Q: The target is a universal stress protein family protein from Cytophagaceae: MKTAFYATDCSVDSALALRRWQTANPNESLRLTILHSYDLDDSLALTRETYRAAKQQAKARLDQWLEMLTQSWAGELNPETLLASPELAITMHLLLRSYDFLLLDEQVISETILHQTKVKVCRLTDHELCLLTI

The starting binder is a nanobody, numbered sequentially along its chain: QVQLQESGGGLVQPGGSLRLSCAASGFIPNIYLESWVRQAPGEGREWVSFIRVVDGDTYYADSVKGRFTIARDNVKNTLYLLMDSLKSDDTAVYYCAKKKRRTPPLDFQYWGQGTQVTVSS

The two are predicted to dock like this:
Amino acid sequence: MKTAFYATDCSVDSALALRRWQTANPNESLRLTILHSYDLDDSLALTRETYRAAKQQAKARLDQWLEMLTQSWAGELNPETLLASPELAITMHLLLRSYDFLLLDEQVISETILHQTKVKVCRLTDHELCLLTI
Amino acid sequence: QVQLQESGGGLVQPGGSLRLSCAASGFIPNIYLESWVRQAPGEGREWVSFIRVVDGDTYYADSVKGRFTIARDNVKNTLYLLMDSLKSDDTAVYYCAKKKRRTPPLDFQYWGQGTQVTVSS
Repeated sequence: MKTAFYATDCSVDSALALRRWQTANPNESLRLTILHSYDLDDSLALTRETYRAAKQQAKARLDQWLEMLTQSWAGELNPETLLASPELAITMHLLLRSYDFLLLDEQVISETILHQTKVKVCRLTDHELCLLTI
Repeated sequence: QVQLQESGGGLVQPGGSLRLSCAASGFIPNIYLESWVRQAPGEGREWVSFIRVVDGDTYYADSVKGRFTIARDNVKNTLYLLMDSLKSDDTAVYYCAKKKRRTPPLDFQYWGQGTQVTVSS
């Protein structure tokens, strides 16, 4: 089973992008790590209390967002949250774990990191979709 | 200007253990992530572990998971790397690094000078 990583802001557009990709790859079975990257309101200081509240809200948003995905997902979904920019979250995962595929929306990731990790990038906004089988 | 200083490196046999420490010369406000990074001779830098300061949650490279432990002493503001079951592949200079929130990815603002770890049979 191949592995993939996707960072989401838990928006409707993010869910639609992933659904379009899944429709183009209907027979693919993979283990997808879905990470909700979140941040605090700029007015808040990072304390144990504000972090705990933000993390709880992020988990709830991710749970609700996951309900928007189709029930026809083949393989595994591993939801995670991280207080980080999407770019930092993606970079940490690529450096610390191994993935066959990185599914990207509009994020810009260092070419050095992508080359070093040898992950195959599939941009969900590209109408030339990445096919997992070849 | 605040400086980081690593200590605890040395020569150890395969299967051995070491504890690295990273001390800061003063207070640094608003640190979000702390990390250990290593560089073997002739190789690029390898990120080993991260710890999030606010809650102590930890992240490890697959190459060290189960063998290394990152930890903080919040009172002394000291970062540790506990290394067990050391292998020759762990031979490297080990650096500590600290990052503020909302800075570019992998843009760590504070770096130590490094401590040599050598694992040799």

A: All structures and binding changes discussed here are computed predictions, not measurements.

Q: What's the binding verdict on lysine in place of both Leu33 and Arg102 in the binder?

A: Unfavorable: much weaker predicted binding. In the parent sequence, Leu33 rests against the target's Leu88, while Arg102 forms salt bridges with target Asp39 and Asp42 and hydrogen-bonds to the Leu40 backbone. The variant has no reliable pose. A charge beside a leucine could be costly, as could lysine's more limited hydrogen bonding.

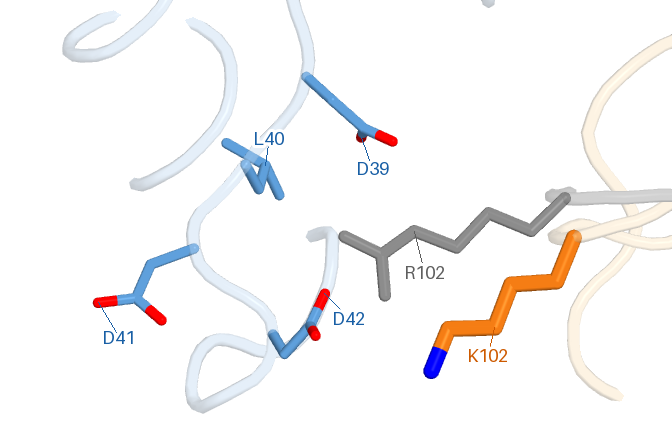
Lysine in place of Arg102, overlaid on the parent's pose near target Asp39, Leu40 and Asp42, with the old side chain gray, the new one orange and the target blue. Throughout, dashed lines are the polar contacts of just the one model drawn; only those that persist from model to model count as bonds in the text.

Q: What happens to binding when the binder carries glutamate in place of Val54 and threonine in place of Leu106?

A: Predicted binding deteriorates sharply. Val54 sits against target Leu46, Thr47 and Tyr51, and Leu106 against target Thr91, Leu95 and Ile113. The new contacts are uncertain, but both swaps bring polar groups to largely nonpolar surfaces, which may explain the loss.

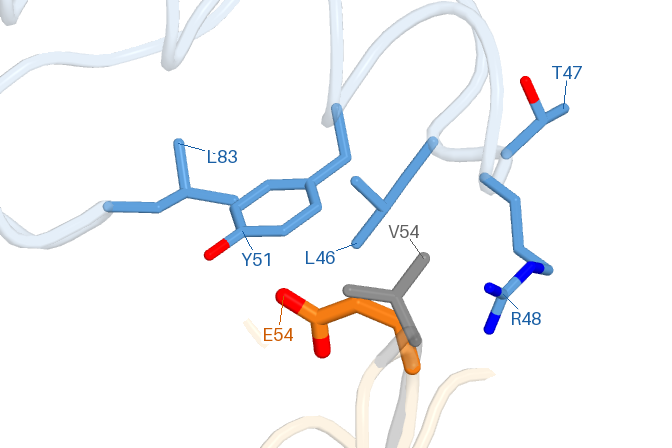
Glutamate in place of Val54, with target Leu46, Thr47, Arg48 and Tyr51.

Q: I only have budget for variants that improve binding. Does tryptophan in place of both Asp55 and Tyr59 qualify?

A: It doesn't; predicted binding goes down. In the binder's CDR2 loop, Asp55 hydrogen-bonds to target Tyr51, and Tyr59 lies against target Leu82 and Met92. Two bulky rings may fit poorly here, though the variant cannot be placed confidently enough to tell.

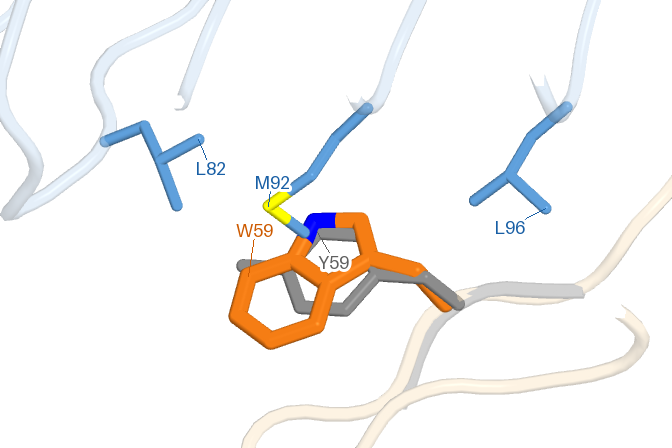
Tryptophan in place of Tyr59, with target Leu82, Met92 and Leu96.

Q: Say whether leucine in place of Lys99, with asparagine in place of Arg101, raises binding.

A: It doesn't; it lowers predicted binding. These CDR3 swaps remove Lys99's contact with target Leu88 and Arg101's salt bridge to target Asp39, and neither newcomer finds a steady partner. Neighboring Arg102 also lets go of target Asp42 and Leu40. Gains elsewhere, including a salt bridge from binder Asp57 to target Lys55, apparently don't compensate.

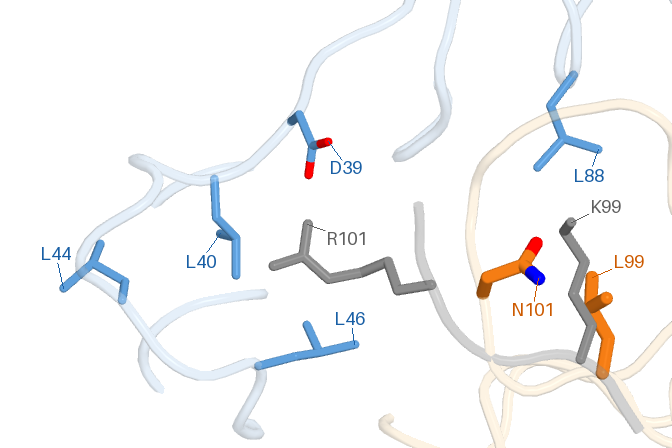
Leucine in place of Lys99 and asparagine in place of Arg101, with target Asp39, Leu46 and Leu88.

Q: What outcome would you anticipate from isoleucine in place of Val54 and asparagine in place of Arg101?

A: A steep decline in predicted binding, with no dependable pose. Asparagine lacks the charge for Arg101's salt bridge to target Asp39. Isoleucine may also crowd valine's spot by target Leu46, Thr47 and Tyr51, but the two effects can't be separated.

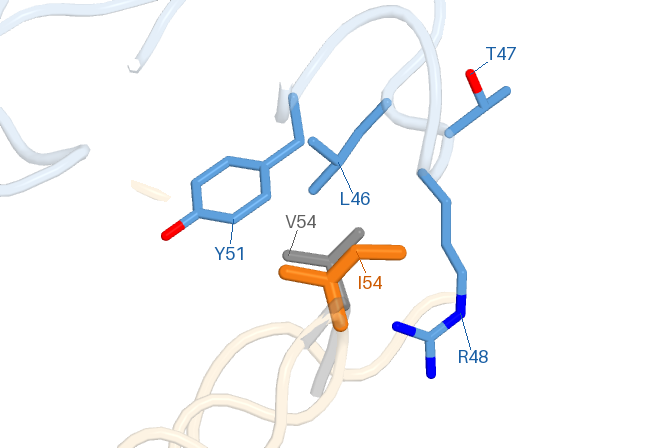
Isoleucine in place of Val54, with target Leu46, Thr47, Arg48 and Tyr51.

Q: What's the verdict on methionine in place of Lys99 and serine in place of Arg102?

A: Unfavorable: far weaker modelled binding. How this variant sits is unclear. Methionine could plausibly keep Lys99's contact with target Leu88, whereas serine is short and uncharged, so losing the salt bridges to target Asp39 and Asp42 seems the likelier cause.

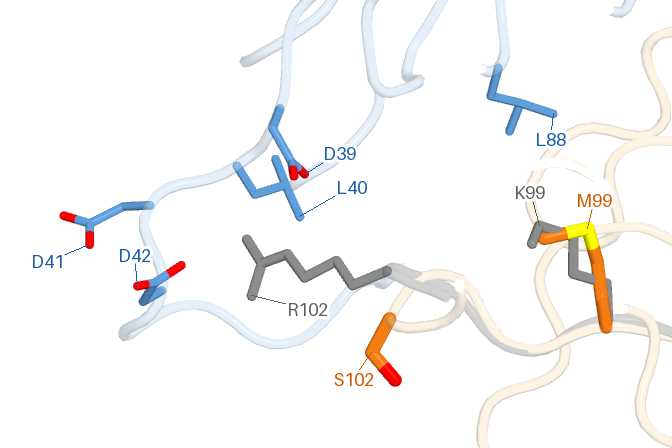
Methionine in place of Lys99 and serine in place of Arg102, overlaid on the parent's pose near target Asp39, Asp42 and Leu88.

Q: What happens with serine in place of Pro29 and glutamate in place of Asp55?

A: Predicted binding improves, and this variant becomes the parent sequence. Position 29, in CDR1, has no lasting target contact before or after. Glu55 gives up aspartate's hydrogen bond to target Tyr51 but still touches that residue and now reaches Leu46. The binder's Arg52 also gains a hydrogen bond to the target's Leu83 backbone and is no longer near target Lys55. Less repulsion between those positive charges may help, though neither swap can take sole credit.

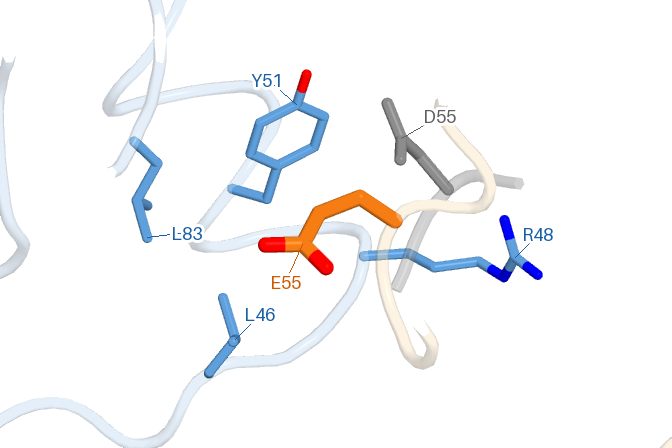
Glutamate in place of Asp55, with target Leu46, Arg48 and Tyr51.

Q: Does isoleucine in place of the binder's Arg52, with leucine in place of Lys99, qualify for my budget?

A: It qualifies; predicted binding goes up, and both swaps join the parent sequence. Ile52 only grazes target Tyr51 and Leu82, losing arginine's hydrogen bond to Leu83, while Leu99 keeps the contact with target Leu88. Meanwhile, binder Glu55 gains a salt bridge to target Arg48, and binder Tyr32 and Val54 settle back against target Leu83 and Tyr51, respectively. The benefit may therefore come through neighboring residues.

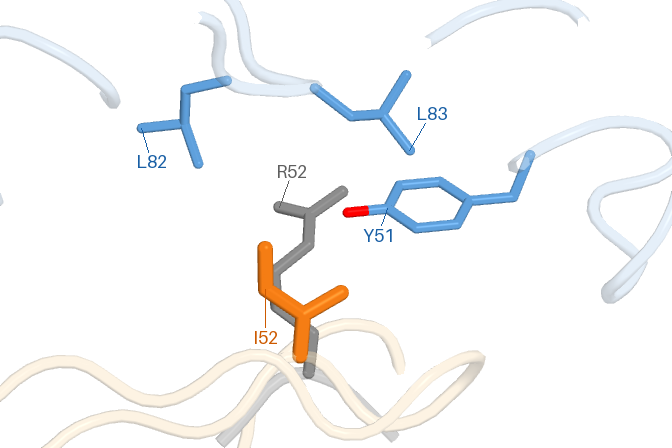
Isoleucine in place of binder Arg52, with target Tyr51, Leu82 and Leu83.

Q: Say whether phenylalanine in place of Tyr32, with tryptophan in place of Phe50, raises binding.

A: It doesn't; computed binding falls. Phe32 still touches target Leu83 and trades Leu88 for Leu46, but tyrosine's hydrogen bond to the Leu83 backbone is gone. Trp50 keeps target Met92 and Leu96 and adds Leu88. The missing hydroxyl may matter more than the added contact, or the larger ring may fit less comfortably.

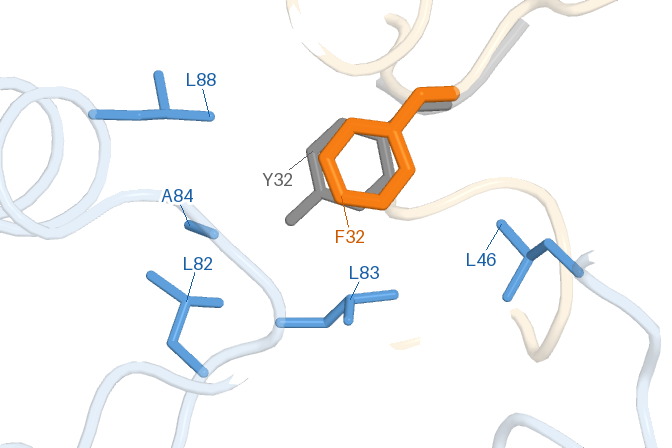
Phenylalanine in place of Tyr32, with target Leu46, Leu83 and Leu88.

Q: What would you anticipate from serine in place of Thr103?

A: An improvement in predicted binding, so Ser103 enters the parent sequence. This swap removes a methyl group from CDR3. Neither residue touches the target consistently, so the contacts don't explain the gain.

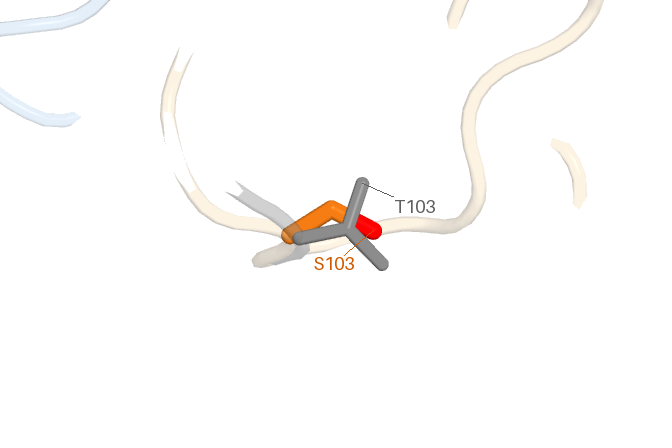
Serine in place of Thr103, with no target residue near enough to draw.

Q: What's the verdict on aspartate in place of both Glu55 and Arg101?

A: Unfavorable: weaker predicted binding. In the current parent sequence, Glu55 forms salt bridges with the target's Arg48 and Arg52; the shorter aspartate keeps only the latter. Asp101 loses arginine's contacts with target Asp39 and Leu46, and binder Arg102 loses target Asp42 and Leu40. A negative charge probably suits this acidic loop poorly.

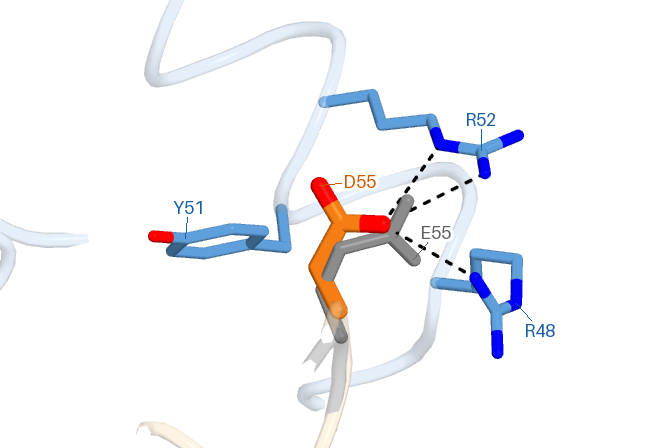
Aspartate in place of Glu55, with target Arg48, Tyr51 and Arg52.

Q: What happens when the binder carries isoleucine in place of Tyr32 and asparagine in place of Arg102?

A: Binding is expected to deteriorate greatly. Ile32 touches target Leu46 and Leu83 but lacks tyrosine's hydrogen bond. Asn102 merely brushes target Asp39 and Asp42, where arginine makes salt bridges. Binder Arg101 takes over the hydrogen bond to the target's Leu40 backbone, apparently too little to make up the difference.

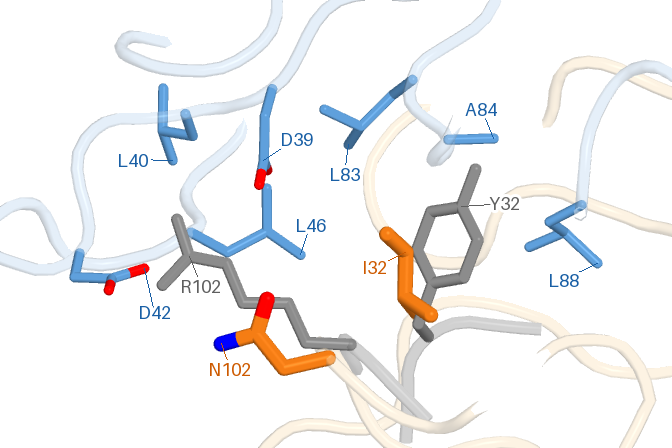
Isoleucine in place of Tyr32 and asparagine in place of Arg102, with target Asp39, Asp42, Leu46 and Leu83.

Q: Does phenylalanine in place of Tyr32, with tyrosine in place of Arg102, earn a place in my budget?

A: It doesn't; predicted binding goes down. Phe32 again meets target Leu46 and Leu83 without the hydrogen bond. Tyr102 only skims target Asp39, leaving arginine's salt bridges and backbone bond unreplaced. Either loss could contribute.

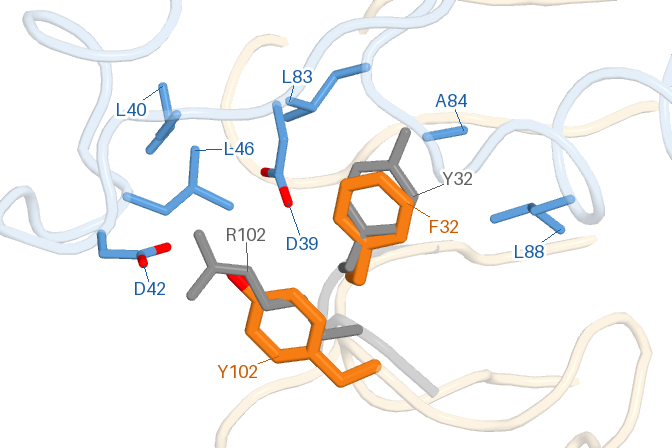
Phenylalanine in place of Tyr32 and tyrosine in place of Arg102, with target Asp39, Asp42, Leu46 and Leu83.

Q: Say whether histidine in place of Arg101 raises binding.

A: It doesn't; it lowers modelled binding. His101 keeps the contact with target Leu46 and adds Leu40, but the salt bridge to Asp39 becomes a hydrogen bond. Histidine is mostly neutral, so this lone swap suggests that arginine's charge or reach matters here.

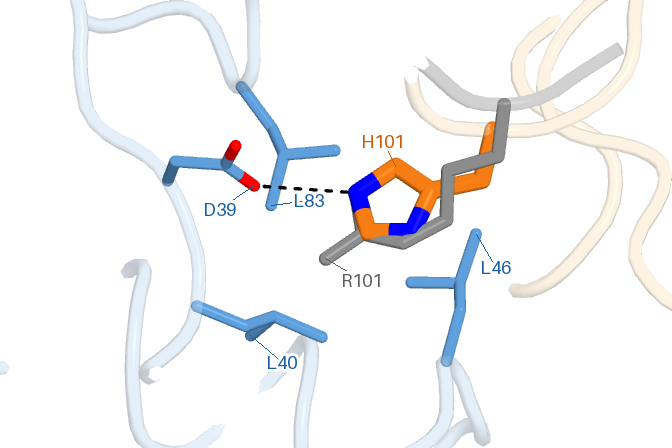
Histidine in place of Arg101, with target Asp39, Leu40 and Leu46.

Q: What would you anticipate from asparagine in place of Val54 and aspartate in place of Arg102?

A: A large decline in predicted binding. Asn54 hydrogen-bonds to the target's Leu46 backbone and still touches Thr47, but loses valine's packing against Leu46 and Tyr51. Asp102 holds none of arginine's contacts and is probably repelled by target Asp39 and Asp42.

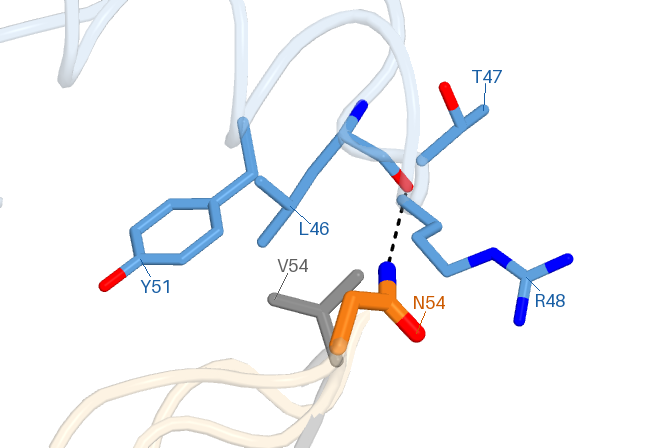
Asparagine in place of Val54, with target Leu46, Thr47, Arg48 and Tyr51.

Q: Which design comes out best overall?

A: The one carrying Ser29, Ile52, Glu55, Leu99 and Ser103. It is predicted to bind far better than the starting nanobody, with a confidently modelled interface.

Its sequence is: QVQLQESGGGLVQPGGSLRLSCAASGFISNIYLESWVRQAPGEGREWVSFIIVVEGDTYYADSVKGRFTIARDNVKNTLYLLMDSLKSDDTAVYYCAKLKRRSPPLDFQYWGQGTQVTVSS

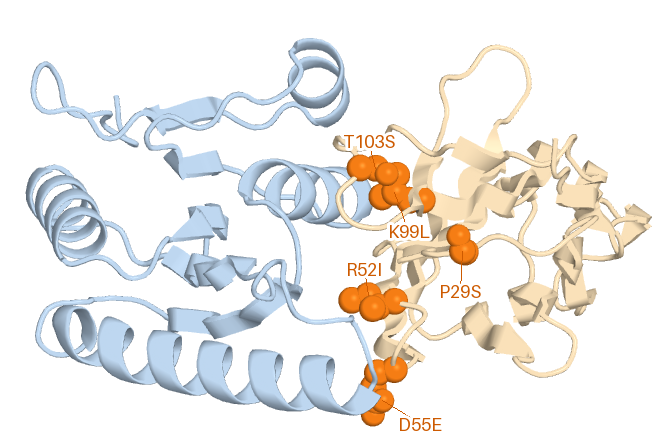
The whole final complex, with the target pale blue, the binder pale orange and side chains that differ from the start as orange spheres.

Q: What does this target want from a binder?

A: The predictions favor matching two oppositely charged patches. Binder Arg101 and Arg102 meet the target's acidic loop at Asp39 and Asp42. Every variant replacing either arginine fares worse, although only position 101 is changed alone. The target's basic helix suits acidic side chains: binder Glu55 reaches target Arg48 and Arg52, and binder Asp57 pairs with target Lys55. Nonpolar residues at binder positions 52 and 99 are favored, as a pair, over the original positive ones.

The models also favor tyrosine at binder position 32, hydrogen-bonded to the target's Leu83 backbone, and compact, nonpolar Val54 against target Leu46, Thr47 and Tyr51. Binder Leu33, Trp47, Phe50, Pro105 and Leu106 cover the hydrophobic helix face around target Leu88, Met92, Leu95 and Leu96.

Above all, the predictions argue against giving up either CDR3 arginine. More tentatively, since the evidence comes from paired swaps, they disfavor polar residues at binder positions 33, 54 and 106, extra bulk at 50, 54 and 59, tryptophan at 55, and losing the hydroxyl at 32.